Mutating a minibinder against a LysR family substrate-binding protein

The target is the LysR family transcriptional regulator substrate-binding protein of Adlercreutzia muris.

Target sequence: MRAQLDFMLEVEHIARPGYEGLVFPGADVWGVYPLPDTPLAGKTSVRPEDLVGEPLIVSRQFLKSGFLKQWAGECYASIKPAVSTDIFPSHWRRLVEGRVGHMLGYLYFQNEEDSVLGSHGIPFDPPLETGNALIWKKGRPLSRASQVFLEELRRIVGGE

Starting binder sequence: MTSKERIIEVLEELIETIKYLNKDGKKEEKKEVKELLEEAIKRIKENKDEDEEALHHAALSIMRKFKKNIAYIIYIIRLLFAMFAE

Modelled complex:
Amino acid sequence: MRAQLDFMLEVEHIARPGYEGLVFPGADVWGVYPLPDTPLAGKTSVRPEDLVGEPLIVSRQFLKSGFLKQWAGECYASIKPAVSTDIFPSHWRRLVEGRVGHMLGYLYFQNEEDSVLGSHGIPFDPPLETGNALIWKKGRPLSRASQVFLEELRRIVGGE
Amino acid sequence: MTSKERIIEVLEELIETIKYLNKDGKKEEKKEVKELLEEAIKRIKENKDEDEEALHHAALSIMRKFKKNIAYIIYIIRLLFAMFAE
């Protein structure tokens, strides 16, 4: 018997026919974790033109979302991700250690003591911020485990 | 890869990731979460829980530990659940 999950996490929740959702408060800030000892590493913000010709590590989800295209505008045609990958940080770590490219991601992996991805992430300019929502298929019964999970999550998100 | 093996891989990744979360994380909380995740992996390997139940139990335990830090909760949920979309 193989496990199936009832939920997905959707970036920047858009009303999707056939789905229900729980919208999380707040927004994530996007940026670049640059390869060390490169010109990009010395910046305090990263504009689309700064990424032209640079090797980039991006998640497949971020590429498919269209947020990079929307943010980069006309520069997008000249921005060529070197690698698309999943969202596993250990996979990103290996790619960065191998100097495959600069990593595009959320700016909350900054731990100066133990950071493998560099000392800090550099925010995009103009800023890119995205929301999050947990979604599930409307009309399909949730498992008992999923019902308990969702009930507790609603309590945490709702502050009650 | 079986769903059991996939869930174990996700839980192991989360253990590794906890080390790198936030500059304000408390060492004791990170240790407790690590221990909860290790116990979940053990229960899956010993067939004591259904794979889905073990995953939700781990997620609930983590959410209760970090309930004041929504960004961590969102990240953890992203790691635990979005991976099965691929």

All structures and binding outcomes here are computed predictions, not assay measurements.

Round 1. How does the starting binder, the first reference, respond to serine in place of Glu13 and tyrosine in place of Glu86? Prediction: The pair is computed to be unfavorable. Binder Glu13, in helix 1, lies against target Phe88, Pro89 and Ser90 and hydrogen-bonds to Ser90, while terminal Glu86 only grazes the target. Serine may be too short to preserve that bonding, but the mutant cannot be placed reliably and neither mutation is tested alone. The reference stays.

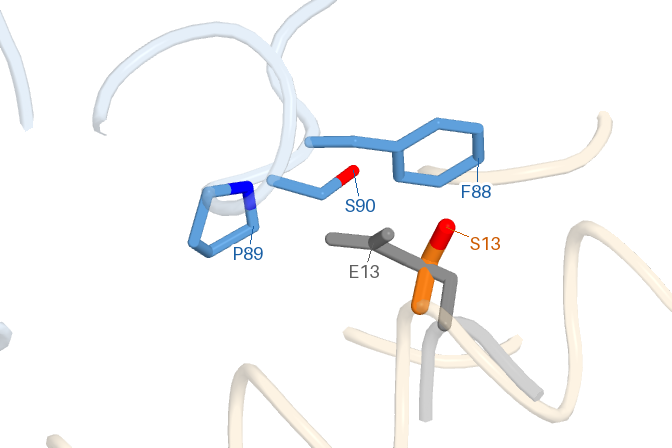
Serine in place of binder Glu13 near target Phe88, Pro89 and Ser90, with the old side chain gray, the new one orange and target residues blue. Each close-up shows one of several predicted models, with close polar atoms joined by dashes; the description keeps to bonds found in a majority of the models.

Round 2. What follows from methionine in place of binder Asn22, asparagine in place of Asp51 and histidine in place of Glu86? Prediction: The set is predicted to be tolerated, with little change. None of the new side chains engages the target consistently, and the old ones hardly do either. Binder Thr17 loses touch with target Pro89. The reference is unchanged.

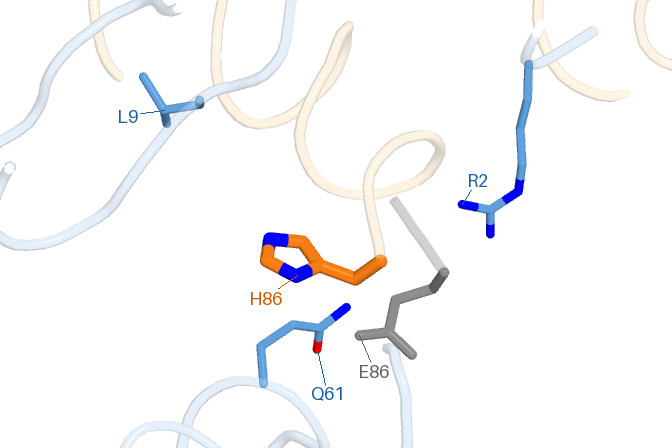
Histidine in place of binder Glu86, with the old binder overlaid on the new pose, near target Arg2, Leu9 and Gln61.

Round 3. What does isoleucine in place of binder Arg78 do? Prediction: Predicted affinity decreases. From helix 4, the arginine forms a salt bridge with target Asp28, hydrogen-bonds to Tyr106 and Asn132, and rests against Leu9. Isoleucine can supply neither the charge nor the hydrogen bonds, which probably explains why no dependable binding mode emerges. Arg78 is retained.

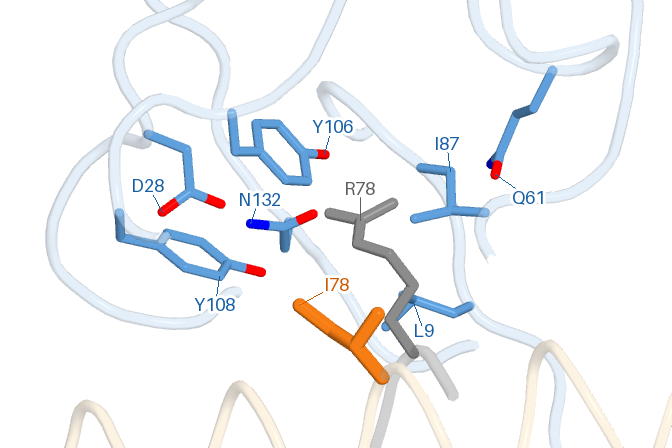
Isoleucine in place of binder Arg78, with target Leu9, Asp28, Tyr106 and Asn132.

Round 4. How does glutamine in place of binder Leu60 fare? Prediction: Predicted affinity is essentially unchanged. This helix 3 position trades contact with target Glu152 for Phe149, suggesting room for a polar side chain. Elsewhere, binder Phe81 gains target Leu134, while binder Arg78 loses its hydrogen bond to target Asn132. The reference keeps leucine.

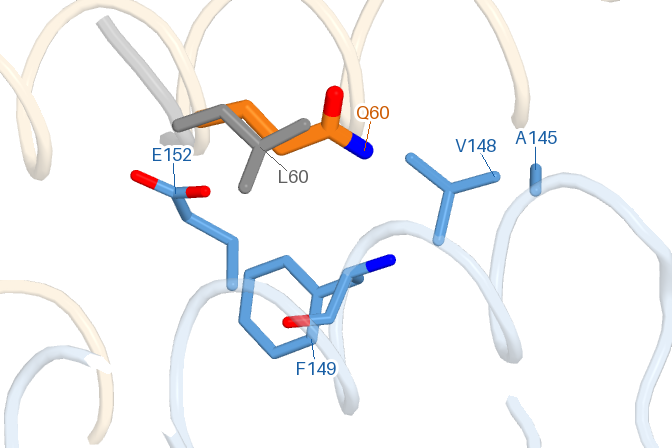
Glutamine in place of binder Leu60, with target Ala145, Val148, Phe149 and Glu152.

Round 5. What happens with glutamate in place of binder Lys23 and asparagine in place of Arg78? Prediction: The pair is predicted to be severely damaging and is dropped. Loop residue Lys23 only brushes target Glu112, though glutamate there could be repelled. Asparagine is short and neutral, unable to replace the salt bridge to target Asp28. The mutant's placement is uncertain; round 3 makes losing Arg78 a likely contributor.

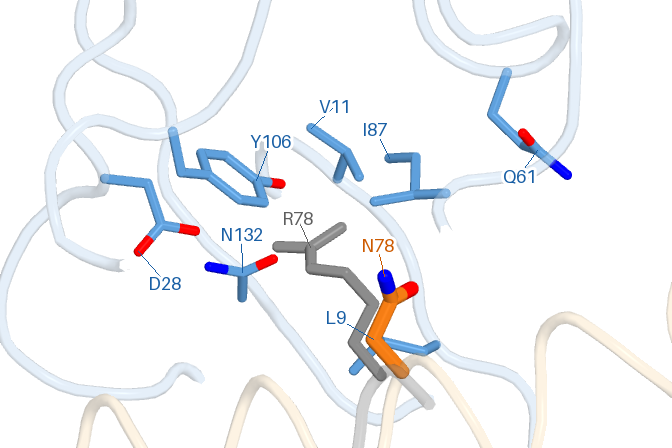
Asparagine in place of binder Arg78, with target Leu9, Asp28, Tyr106 and Asn132.

Round 6. What is the effect of valine in place of both binder Tyr20 and Leu21? Prediction: The modelled interface improves, and this becomes the reference. At the end of helix 1, Tyr20 gives up a hydrogen bond to target Arg93, and Val20 merely skims target Ser115 and Val116. Position 21 lets go of target Phe109. Binder Thr17 moves from target Pro89 to Val116, and binder Phe81 gains target Leu134. These exchanges do not clearly explain the benefit.

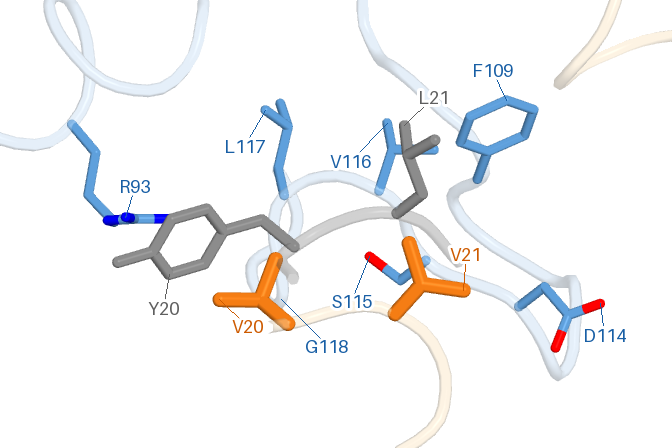
Valines in place of binder Tyr20 and Leu21, with target Arg93, Phe109, Ser115 and Val116.

Round 7. What comes of leucine in place of binder Asn22 and methionine in place of Tyr75? Prediction: The modelled interface deteriorates, so the reference stands. Position 22 stays clear of the target, but the helix 4 tyrosine covers target Pro89, Tyr108 and Phe109, and methionine holds none of them. The binder repositions, breaking its Arg64 salt bridge to target Glu152. Losing ring-to-ring contact is a plausible, though unisolated, cause.

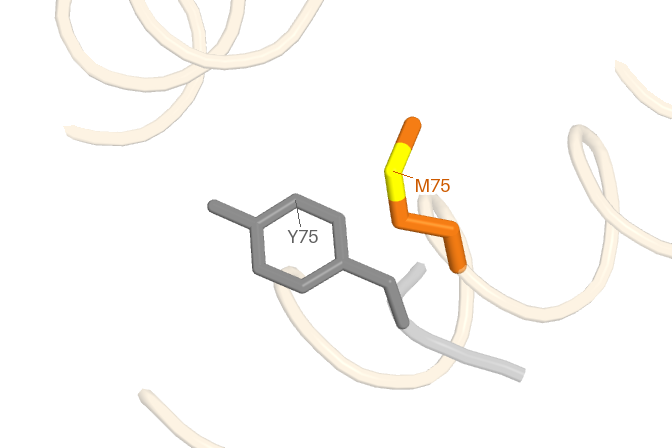
Methionine in place of binder Tyr75, with the old binder overlaid on the new pose and no target residue near enough to draw.

Round 8. How does the binder take proline in place of Asp51? Prediction: The mutation is computed to be favorable and joins the reference. Neither residue makes lasting contact with the target, so the effect is presumably indirect: proline can suit the start of a helix, here helix 3. The binder settles differently, with Thr17, Ala59 and Leu60 meeting target Pro89, Phe149 and Val148, respectively, although its Arg64 salt bridge to target Glu152 is lost.

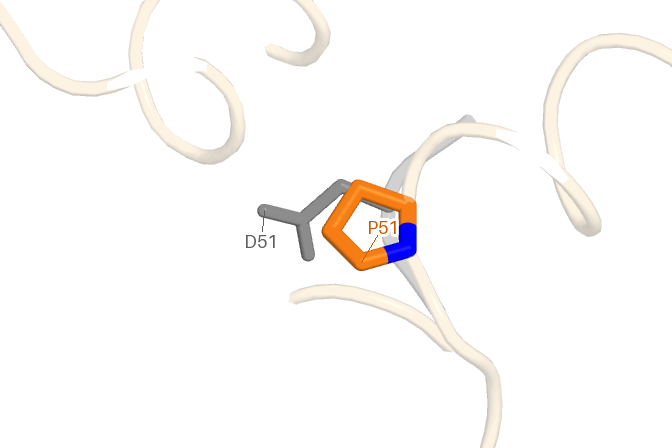
Proline in place of binder Asp51, with no target residue near enough to draw.

Round 9. What results from arginine in place of binder Ala71 and asparagine in place of Ala85? Prediction: Predicted affinity increases, and both are carried forward. Alanine at 71, in helix 4, does not engage the target, whereas the long, positive arginine reaches the backbone of target Ala27 with a hydrogen bond and forms a salt bridge with Asp28. Position 85 loses only marginal contacts. Arg71 seems the likelier source of the gain, but is not tested alone.

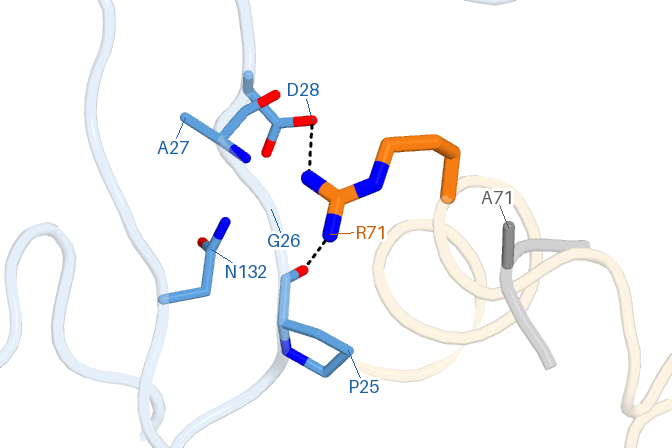
Arginine in place of binder Ala71, with the old binder overlaid on the new pose, near target Pro25, Ala27 and Asp28.

Round 10. What about asparagine in place of binder Glu13, aspartate in place of Lys67 and glutamine in place of Tyr72? Prediction: Together they are computed to be strongly unfavorable and are discarded. The shorter Asn13 still hydrogen-bonds to target Ser90, but no longer to its backbone. Loop position 67 loses target Ile156, and helix 4 position 72 loses target Phe109. Removing cover from these hydrophobic residues may add to the cost.

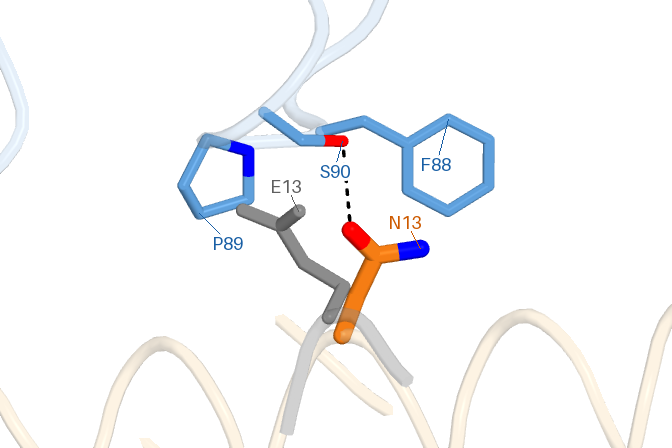
Asparagine in place of binder Glu13, with target Phe88, Pro89 and Ser90.

Round 11. Does tyrosine in place of binder Lys26 matter? Prediction: It is predicted to be damaging, and lysine stays. This loop position lies off the interface with either residue, and the only change noted is a new contact between binder Arg78 and target Tyr108. The contacts leave the decline unexplained.

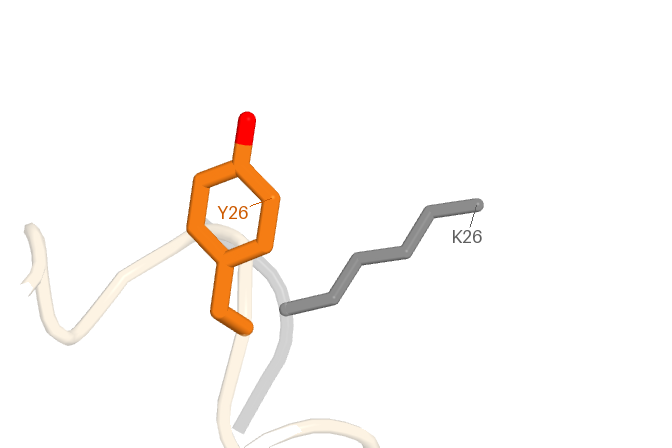
Tyrosine in place of binder Lys26, with no target residue near enough to draw.

Round 12. What happens with serine in place of binder Glu52 and leucine in place of both Ile77 and Phe81? Prediction: The combination is predicted to be advantageous and becomes the reference. In helix 3, Glu52 scarcely reaches the target, but the small serine hydrogen-bonds to the backbone of target Met1 and Ala3. In helix 4, Leu77 keeps target Phe24 and Leu153 but releases Leu9, while Leu81 keeps target Phe7 and Leu9 and exchanges Leu134 for Met8. The binder shifts, perhaps fitting the target's N-terminus better, though no single mutation can be credited.

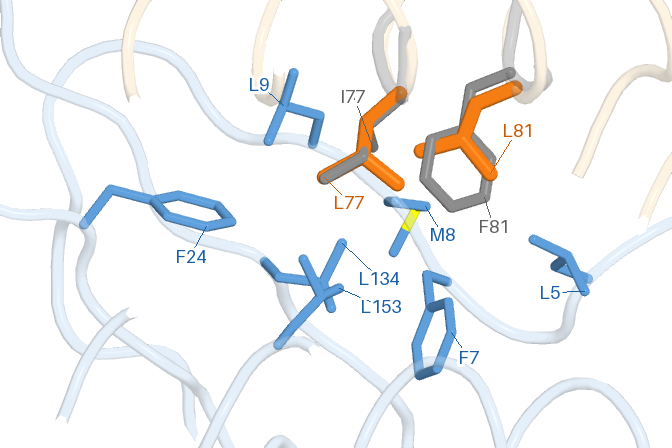
Leucines in place of binder Phe81 and Ile77, with target Phe7, Met8, Leu9, Phe24 and Leu153.

Round 13. What do valine in place of binder Ile70, glutamine in place of Tyr75 and aspartate in place of Leu81 do? Prediction: The modelled interface deteriorates sharply, and the reference holds. Along helix 4, Val70 loses target Pro25, Gln75 loses target Pro89 and Asp81 loses target Phe7. Aspartate does hydrogen-bond to the backbone of target Leu9, but a charge among hydrophobic side chains is probably costly. Binder Ser52 and His56 also lose their bonds to target Ala3.

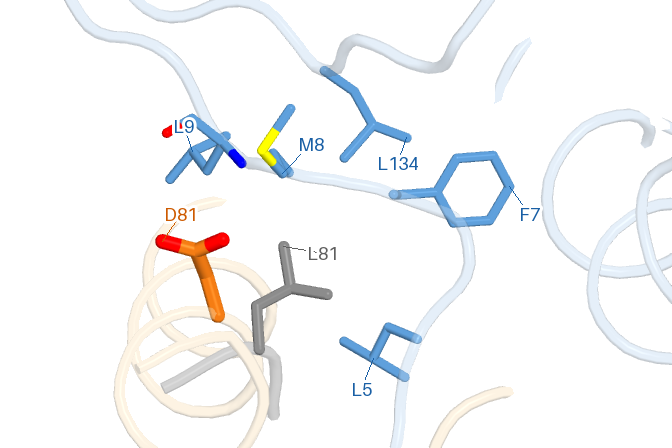
Aspartate in place of binder Leu81, with target Leu5, Phe7, Met8, Leu9 and Leu134.

Round 14. How does phenylalanine in place of binder Asn22 fare? Prediction: Predicted affinity decreases, so asparagine remains. It lightly touches target Gln110 from its loop, whereas the ring finds no consistent partner. Binder Val21 gains target Phe109, but binder Ser52 and Arg71 lose hydrogen bonds to the backbone of target Ala3 and Pro25, respectively. The effect appears indirect.

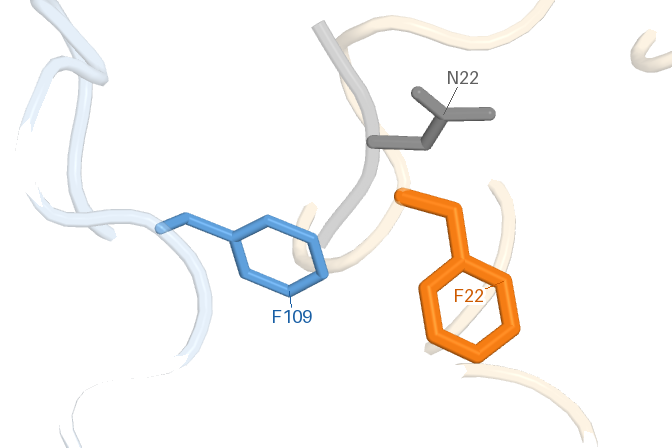
Phenylalanine in place of binder Asn22, with target Phe109.

Round 15. What follows from aspartate in place of binder Thr17 and isoleucine in place of Met63? Prediction: The pair is computed to be highly unfavorable and is not kept. Asp17, in helix 1, retains target Pro89 and adds hydrogen bonds to Ser90. Ile63, in helix 3, extends beyond target Phe149 to Glu152, Leu153 and Ile156. Yet the binder moves, and its Glu13 loses the backbone bond to target Ser90. The acidic side chains may compete there; added contacts do not guarantee a better prediction.

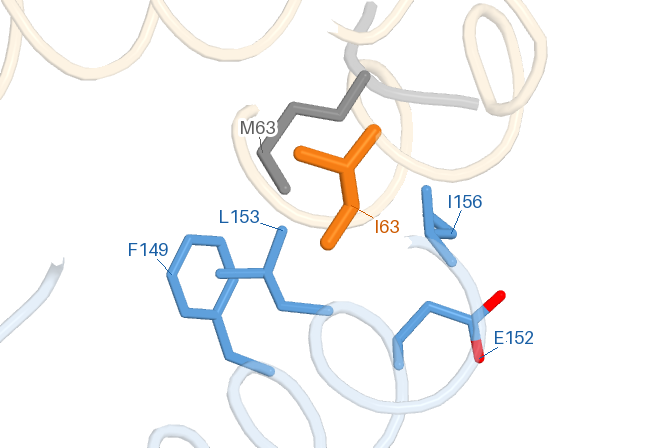
Isoleucine in place of binder Met63, with target Phe149, Glu152, Leu153 and Ile156.

The best design is the round 12 reference, combining the mutations from rounds 6, 8, 9 and 12. It is predicted to bind far better than the start, with a confidently modelled interface.

Final binder sequence: MTSKERIIEVLEELIETIKVVNKDGKKEEKKEVKELLEEAIKRIKENKDEPSEALHHAALSIMRKFKKNIRYIIYILRLLLAMFNE

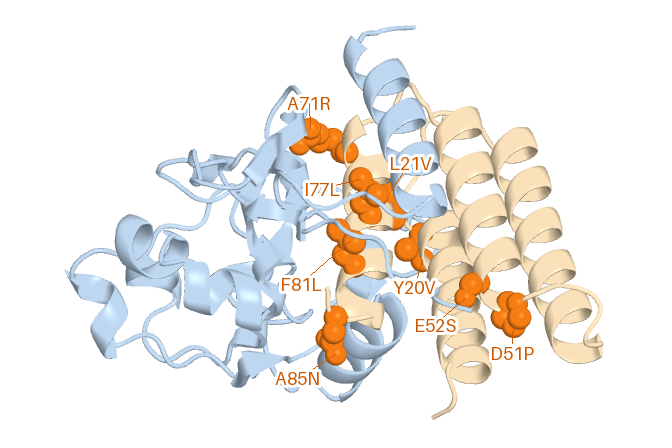
The final complex, with the target pale blue, the binder pale orange and side chains that differ from the start as orange spheres.

The predictions favor long, positive side chains facing target Asp28: binder Arg78, which also hydrogen-bonds to target Tyr106 and Asn132, and probably Arg71. They favor hydrophobic binder residues at 70, 74 and 77 against target Phe24, and leucine at 81 against target Phe7, Met8 and Leu9. Binder His56, Ala59, Leu60 and Met63 cover target Phe149, with glutamine tolerated at 60.

At the target's Phe88 to Ser90 loop, the preferred designs keep binder Glu13 for hydrogen bonding and aromatic Tyr75 against target Pro89 and Phe109. They also carry a small polar residue at binder position 52 for the target's N-terminal backbone, proline at 51, and valines at 20 and 21.

The predictions argue against replacing binder Arg78 or putting phenylalanine at 22 or tyrosine at 26. Less certainly, since these mutations come only in combinations, they disfavor shortening binder Glu13, removing the ring at 72 or 75, and placing aspartate at 17, 67 or 81.